# Designing a minibinder against a Branchiostoma fatty acid-binding protein

Target, liver-like fatty acid-binding protein from Branchiostoma: MPFDLAKGTGTWKGSKRSDNYGEIMAKMGIPADVQAMMKDAEFPIEITVSGNTFTSKATMLGKTSENTFTLGQECEETDPTGNKRKVTYSIEGDTLVSVHPNHDGKGLEVRQTRRWLDDKTLRTEYKCGDLEGWTEMQKI

Starting minibinder, 66 residues: MRTTTQVVRLVLEAKTEEEFDRYAEELVEVLEELHREYGSVSKPRIDLYKFLAEEIKRKKYILARQ

The predicted pose of the binder on its target:
């Protein structure tokens, strides 16, 4: 079955992650002290899907990061600290794939492959240079 | 002067709301100084730290009273 993008509409939070996900976050520019504070904070992500386009909004007091992506088109994402990156989303069979060809501005490619484990659980596999790991998000 | 990492640890290990508030204020002061003196922390990054501290305070001291 092809990846069902419409299932993504809703509010999501992180649930599980591989033991090395802290290393992956650090390589993607999230330092250890921010990661430590994120463990004790809770910020859900809101996703709205319309056709081949979706909007991702991080719900945070005082600051939001809202990005819109269209499948097959290279888009620019802006993270909560204002950093901008190119990314392309596509569907490959039962997965949603995103590729950042230059995530750190120094040639780091980040590839994320997502699949539904069920209607409320999204599994993401990361390939971040030579690091591989995973996360799961749960629909609230 | 304490480092960002040291102050973040103090924020996370605070035992009272009063202690938390003091260390959260110190965190902001350290970050603002790093921004002014060295340009090493952007204003949006400082805002992210502020947001995270507020969410921790809410979870740890405000919601826990209910």
């Amino acid at each position: 079955m092809p990846f069902d993008l419409a299932k993504g509409t809703g509010t999501w939070k992180g649930s599980k992650r591989s033991d090395n996900y802290g290393e992956i976050m650090a390589k993607m520019g999230i330092p250890a002290d921010v990661q430590a504070m994120m463990k004790d904070a809770e910020f859900p992500i809101e996703i709205t899907v319309s056709g081949n386009t979706f909007t991702s909004k991080a719900t945070m007091l005082g600051k939001t990061s809202e990005n819109t992506f269209t499948l097959g088109q290279e888009c620019e994402e802006t993270d909560p600290t204002g950093n901008k990156r190119k990314v392309t989303y596509s569907i490959e069979g039962d997965t949603l794939v995103s590729v950042h060809p230059n995530h750190d501005g120094k040639g780091l490619e980040v590839r994320q492959t997502r699949r539904w484990l069920d209607d409320k659980t999204l599994r993401t596999e990361y390939k971040c240079g030579d690091l591989e790991g995973w996360t799961e998000m749960q629909k609230i | 002067m304490r480092t960002t990492t040291q102050v973040v640890r103090l924020v996370l290990e605070a035992k009272t709301e009063e202690e938390f508030d003091r260390y959260a204020e110190e965190l902001v002061e350290v970050l603002e100084e790093l921004h002014r003196e060295y340009g090493s922390v952007s204003k949006p990054r400082i805002d992210l730290y502020k947001f995270l501290a507020e969410e921790i305070k809410r979870k740890k001291y405000i919601l826990a009273r209910q």

The target site combines a helical stretch (Asp33, Val34, Ala36, Met37, Met38, Asp40) with loop residues including Ala41, Phe43, Met60, Leu61, Lys63 and Thr81. The binder meets it mainly through helix 3, helped by helices 1 and 2.

All structures and outcomes here are model predictions, not experimental results. Each step mutates the parent sequence, the best binder so far, which is replaced only where stated.

## Step 1: R45S + A53K

In binder helix 3, Arg45 rests against target Thr81 and Ala53 grazes target Met37. Would R45S + A53K make the complex more or less stable?

Prediction: Much less stable. No reliable binding pose emerges. Serine may lose packing, or lysine may crowd the methionine, but the pair cannot separate these effects.

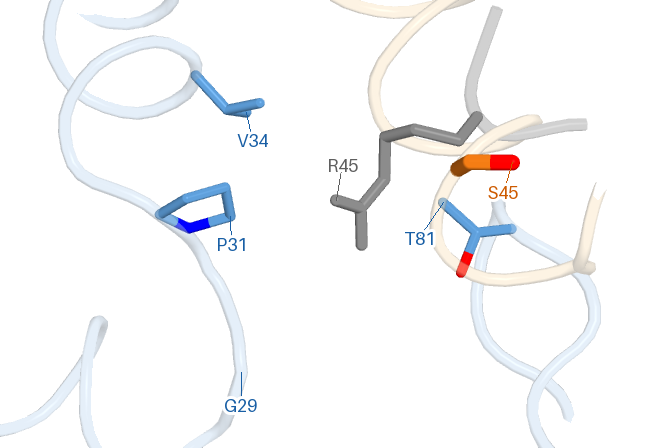
R45S is overlaid on the parent pose near target Pro31 and Thr81, with the old side chain gray, the new one orange and target residues blue. Only one of the repeated predictions is pictured each time, with dashes for its possible hydrogen bonds; only those that persist from model to model count as bonds in the text.

## Step 2: Y49G + F51I

In helix 3, binder Tyr49 hydrogen-bonds to target Asp33 and touches Val34 and Met37, while binder Phe51 meets target Phe43, Met60 and Leu61. How would Y49G + F51I change the interaction?

Prediction: It would weaken it greatly. The binder cannot be placed with confidence. Glycine removes the ring and its hydrogen bond, and may loosen the helix.

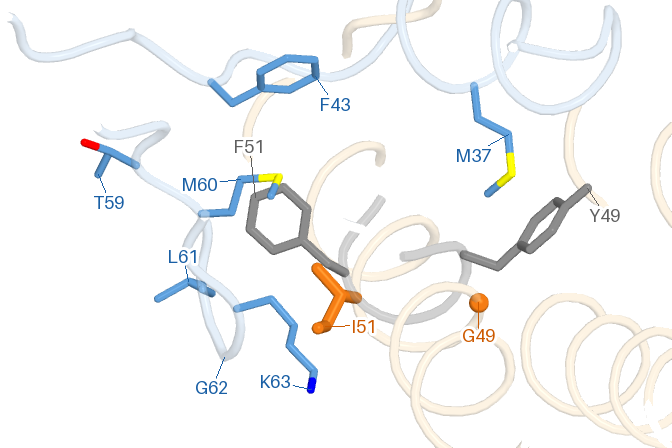
Y49G + F51I is overlaid on the parent pose near target Met37, Phe43 and Leu61.

## Step 3: Y49K + F51V

Claim: with Y49K + F51V replacing those same aromatic contacts, the variant and the parent sequence bind about equally. True or false?

Prediction: False; the variant binds far worse. Its pose is uncertain. Lysine could pair with target Asp33, but probably substitutes poorly for a ring against Val34 and Met37.

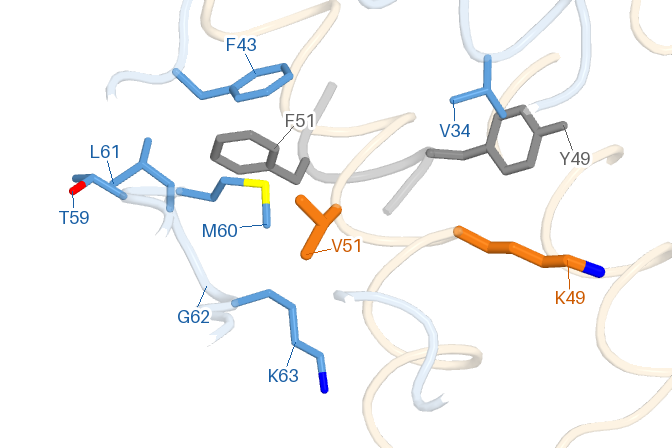
Y49K + F51V is overlaid on the parent pose near target Val34, Phe43 and Met60.

## Step 4: I56K + R58K

Further along helix 3, binder Ile56 contacts target Met37, Asp40 and Ala41, and binder Arg58 brushes target Leu61. Is I56K + R58K likely to hurt the interaction?

Prediction: Yes, severely. No dependable arrangement is found. R58K is conservative, so the charge replacing a hydrophobic contact at position 56 is the likelier cause.

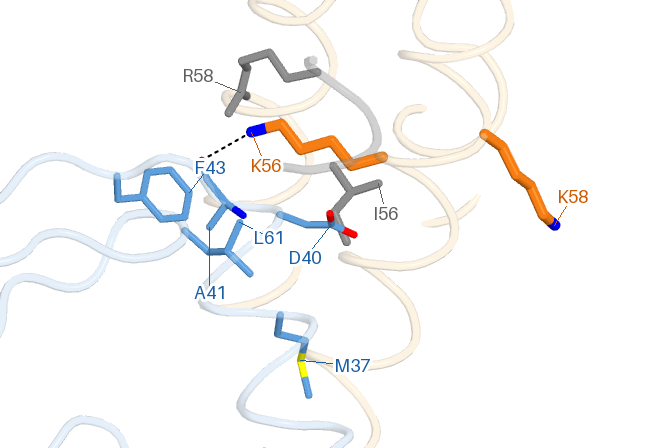
I56K + R58K is shown with target Met37, Asp40 and Leu61.

## Step 5: P44I + L52K

Binder Pro44, early in helix 3, touches target Thr81, while binder Leu52 lies against target Met37 and Met38. With P44I + L52K, would the complex be more or less stable?

Prediction: Far less stable. The model settles on no pose. Burying lysine between methionines is probably costly, though losing proline may also matter.

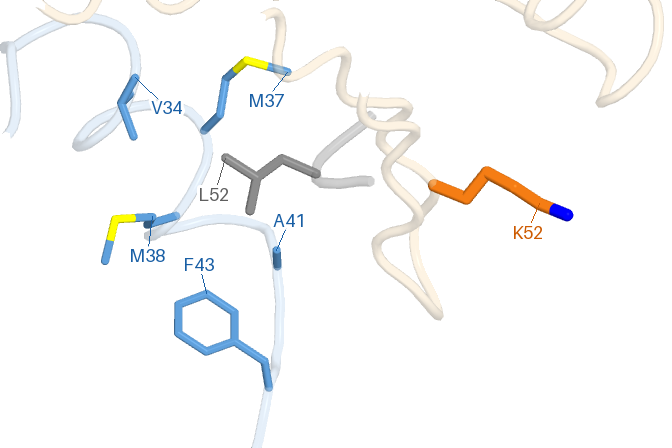
L52K is overlaid on the parent pose near target Met37 and Met38.

## Step 6: L48P + F51L

Binder Leu48 lightly touches target Val34 and Thr81, and binder Phe51 covers target Phe43, Met60 and Leu61. What would L48P + F51L do to the interaction?

Prediction: It would weaken it sharply. The contacts are unresolved. Proline lacks a backbone amide hydrogen and plausibly distorts helix 3.

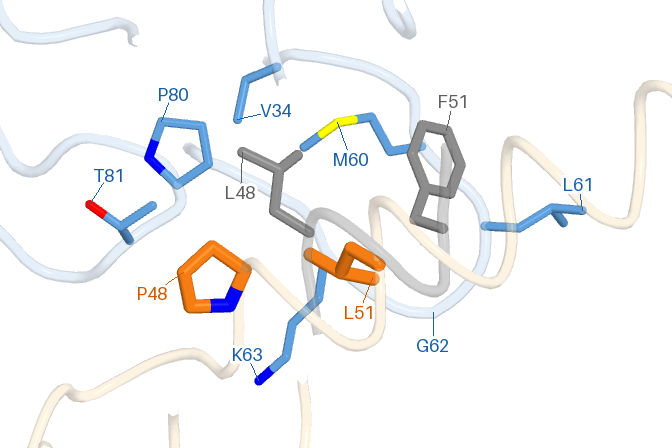
L48P + F51L is overlaid on the parent pose near target Val34, Leu61 and Thr81.

## Step 7: F51R + K59R

Binder Phe51 occupies that hydrophobic patch, while binder Lys59, late in helix 3, skims target Asp40. Claim: F51R + K59R leaves binding about the same. True or false?

Prediction: True, and the parent sequence stays. Binder Arg51 keeps target Met60 and Leu61 but approaches the like-charged Lys63. Binder Arg59 forms a salt bridge with target Glu42, perhaps offsetting that repulsion.

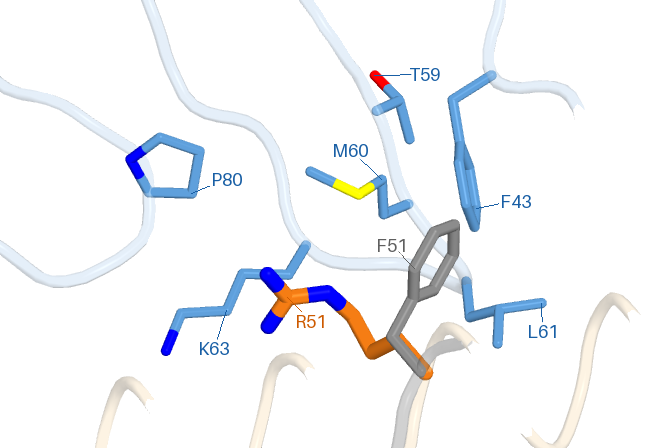
F51R is shown with target Met60, Leu61 and Lys63.

## Step 8: V8K + L52W

Binder Val8, in helix 1, meets target Asp33 and Met37, and binder Leu52 meets target Met37 and Met38. Would V8K + L52W harm the interaction?

Prediction: Yes, badly. No convincing pose remains. Added charge, added bulk or both may disrupt the fit around target Met37.

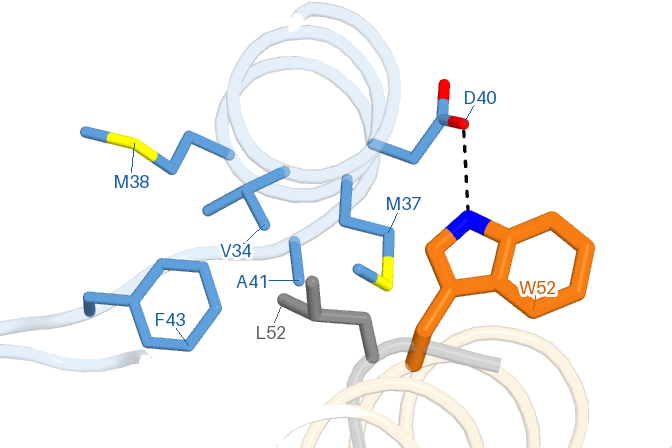
L52W is shown with target Met37, Met38 and Phe43.

## Step 9: R45I + L48G

Binder Arg45 leans on target Thr81, and binder Leu48 just reaches target Val34 and Thr81. Would R45I + L48G raise or lower the complex's stability?

Prediction: It would lower it greatly. Placement becomes unreliable. Glycine and beta-branched isoleucine both favor helices less than the residues they replace, so helix 3 may suffer.

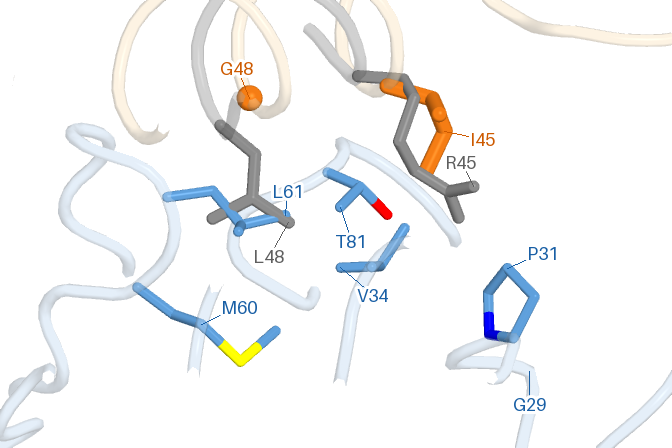
R45I + L48G is shown with target Pro31, Val34 and Thr81.

## Step 10: Y49Q + F51L

Binder Tyr49 spans target Asp33, Val34 and Met37, and binder Phe51 faces the patch around target Met60. How would Y49Q + F51L affect the interaction?

Prediction: It would weaken it greatly. No pose is trustworthy. Glutamine can hydrogen-bond but has no ring. Every Tyr49 replacement fares poorly, suggesting that the ring matters, although each also changes position 51.

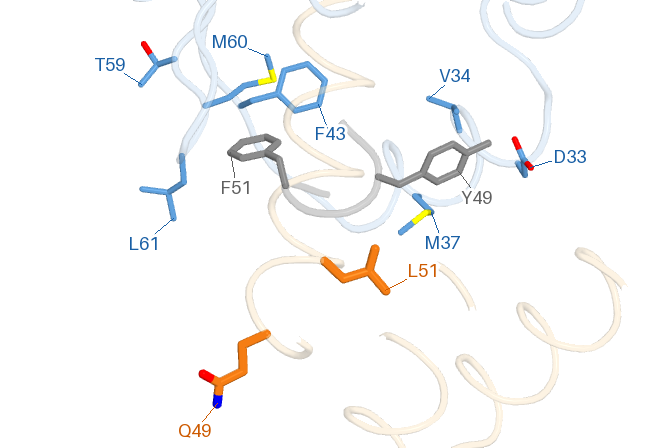
Y49Q + F51L is overlaid on the parent pose near target Asp33, Met37 and Met60.

## Step 11: L52F + E55I

In helix 3, binder Leu52 sits against target Met37 and Met38, and binder Glu55 against target Ala41. Claim: the L52F + E55I variant binds about as well as the parent sequence. True or false?

Prediction: False; it binds worse. Its pose is in doubt. Phenylalanine keeps the hydrophobic character, so leucine's shape may matter, or E55I may be responsible.

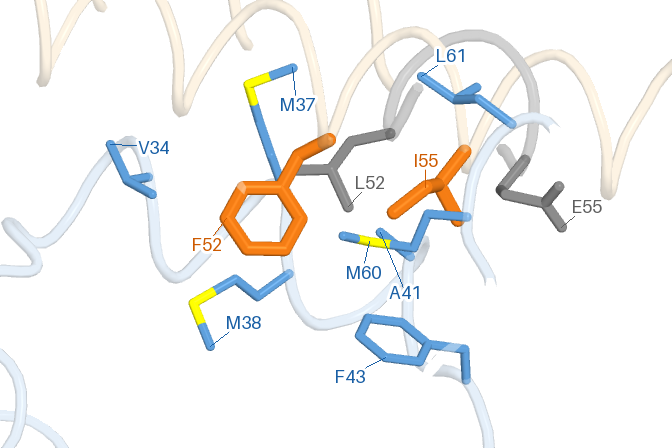
L52F + E55I is shown with target Met37, Met38 and Ala41.

## Step 12: R9K + F51A

Binder Arg9, in helix 1, has no steady target contact, whereas Phe51 touches target Phe43, Met60 and Leu61. Is R9K + F51A likely to hurt binding?

Prediction: No, it should help, and this variant becomes the parent sequence. Binder Lys9 makes no lasting contact, and Ala51 still reaches target Phe43 and Met60. Binder Pro44 gains target Gly82, and binder Glu54 gains target Leu61. The smaller side chain may let helix 3 settle closer, though neither mutation is tested alone.

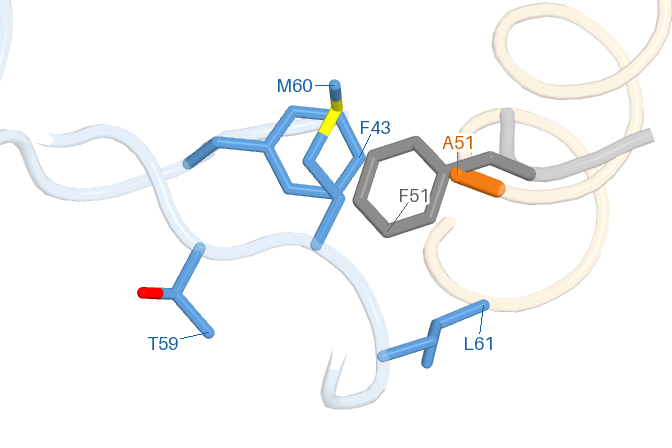
F51A is shown with target Phe43, Met60 and Leu61.

## Step 13: E54W + K59Y

In helix 3, binder Glu54 now rests on target Leu61, and binder Lys59 grazes target Asp40. Would E54W + K59Y make the complex more or less stable?

Prediction: Much less stable. Both new rings keep the same partners, and binder Lys60 gains a salt bridge with target Asp40. However, binder Pro44 and Leu48 lose target Gly82 and Pro80, respectively. The bulk may shift helix 3, but the contacts hardly explain so large a drop.

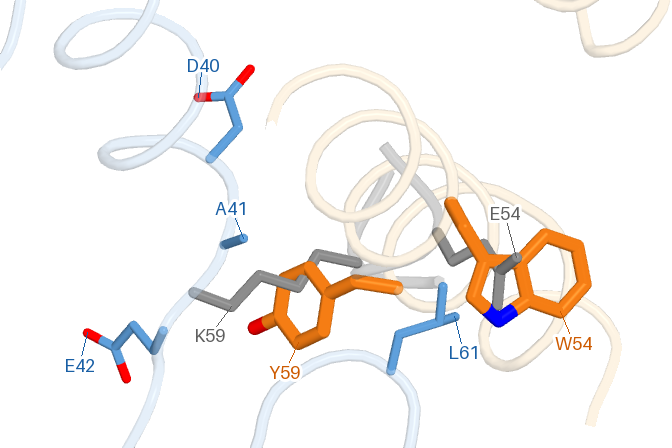
E54W + K59Y is shown with target Asp40 and Leu61.

## Step 14: R45M + A64P

Binder Arg45 now contacts target Pro31 and Thr81, while binder Ala64, at the end of helix 3, has no regular partner. How would R45M + A64P change the interaction?

Prediction: It would strengthen it, and both mutations carry forward. Binder Met45 keeps target Thr81, binder Pro64 stays unengaged, and binder Lys59 gains a hydrogen bond to the backbone of target Ala41. A long, uncharged side chain may suit position 45, though proline could contribute indirectly.

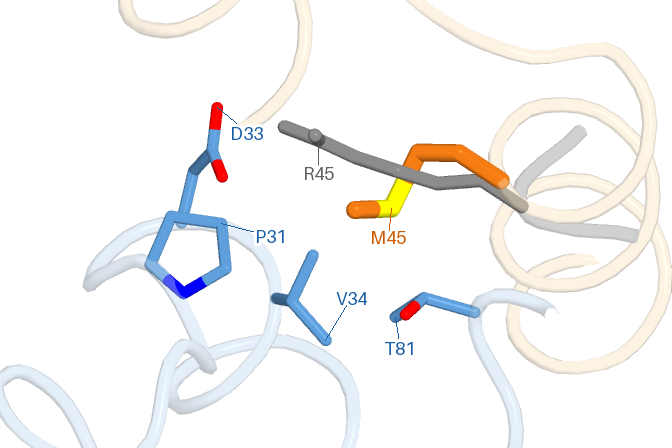
R45M is shown with target Pro31 and Thr81.

## Step 15: T4I + K60R

Binder Thr4, in helix 1, scarcely reaches target Asp33, and binder Lys60, in helix 3, forms a salt bridge with target Asp40. Claim: T4I + K60R leaves binding about equal. True or false?

Prediction: False; the variant binds better and becomes the parent sequence. Binder Arg60 keeps the bridge, Ile4 presses against target Asp33, and binder Met45 gains target Pro31, although binder Lys59 loses target Ala41. Extra packing or arginine's broader charged group could account for the gain.

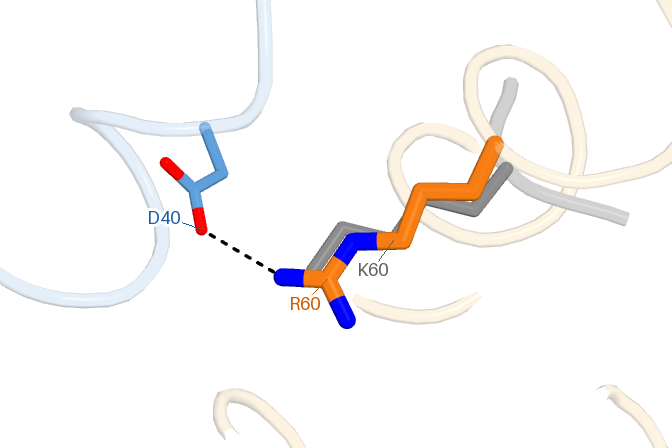
K60R is shown with target Asp40.

## Step 16: I4Y + I56V

Binder Ile4 touches target Asp33, and binder Ile56 covers target Met37, Asp40 and Ala41. Could I4Y + I56V hurt the interaction?

Prediction: Yes, it likely hurts it greatly. No clear pose survives. Tyrosine may be too bulky, or valine too short to fill the space beside target Met37.

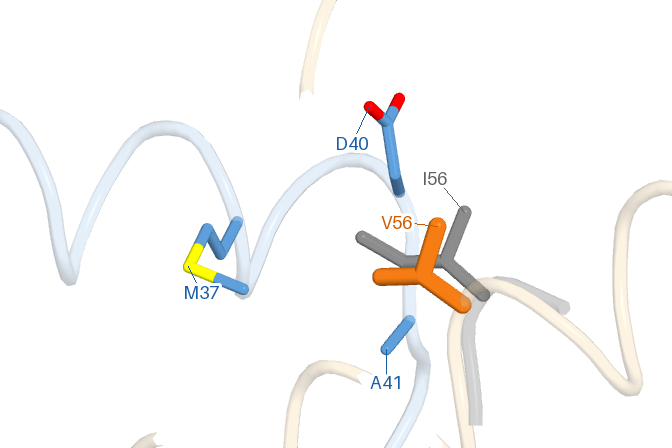
I56V is shown with target Met37, Asp40 and Ala41.

## Step 17: L12I + K59T

Binder Leu12, in helix 1, meets target Ala36 and Met37, and binder Lys59 now hydrogen-bonds to the backbone of target Asp40. Would the complex be more or less stable with L12I + K59T?

Prediction: Less stable. Binder Ile12 keeps only target Ala36, and binder Thr59 holds no steady contact. Reduced reach at either position is a plausible cause.

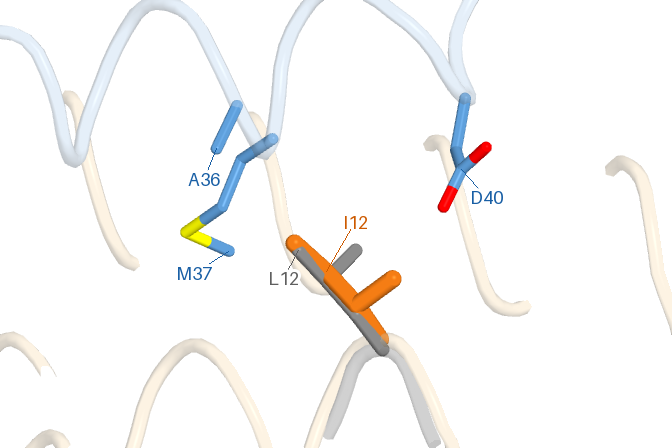
L12I is shown with target Ala36 and Met37.

## Step 18: S42K + A51S

Binder Ser42, in a loop, brushes target Thr81, and binder Ala51 now rests against target Leu61. How would S42K + A51S alter the interaction?

Prediction: It would weaken it. Binder Lys42 finds no lasting partner, and Ser51 touches target Met60 instead of Leu61. A hydroxyl may suit this nonpolar patch less well than alanine's methyl, though S42K may share the blame.

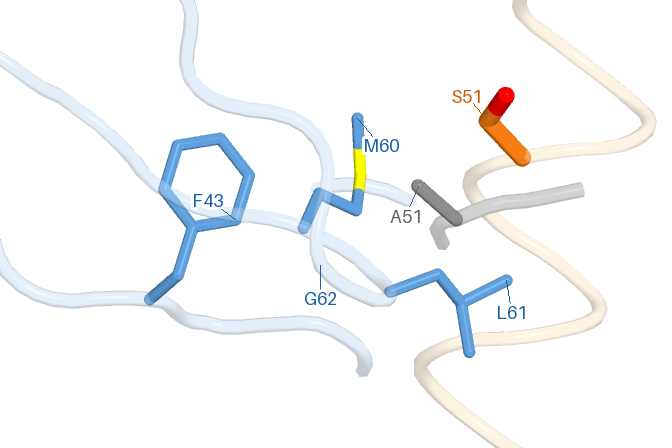
A51S is shown with target Phe43, Met60 and Leu61.

## R9K + F51A + R45M + A64P + T4I + K60R

The best design comes from step 15 and is predicted to bind far better than the start, with a confidently modelled interface.

Final sequence: MRTITQVVKLVLEAKTEEEFDRYAEELVEVLEELHREYGSVSKPMIDLYKALAEEIKRKRYILPRQ

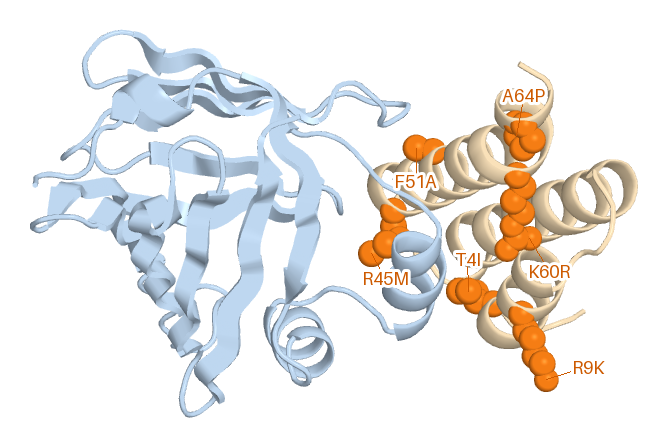
The final complex shows the target in pale blue and the binder in pale orange, with side chains that differ from the start as orange spheres.

## What this target wants from a binder

The predictions favor a close hydrophobic fit around target Met37, supplied by binder Val8, Leu12, Leu27, Tyr49, Leu52 and Ile56. Shape appears to matter, since even pairs containing L12I, L52F or I56V lose ground.

Beside this core, they favor a small alanine at binder position 51, facing target Leu61. Nonpolar binder Pro44, Met45 and Leu48 cover target Pro31 and the stretch from Pro80 to Gly82.

Two target aspartates provide polar anchors. Target Asp33 takes packing from binder Ile4 and a hydrogen bond from binder Thr5. Target Asp40 suits long basic side chains, with binder Lys59 reaching its backbone and binder Arg60 its charge.

The predictions disfavor lysine around target Met37, loss of the binder's Tyr49 ring, glycine or proline at binder position 48, and paired aromatics at 54 and 59. Because every step changes two residues, each single-position preference remains an inference.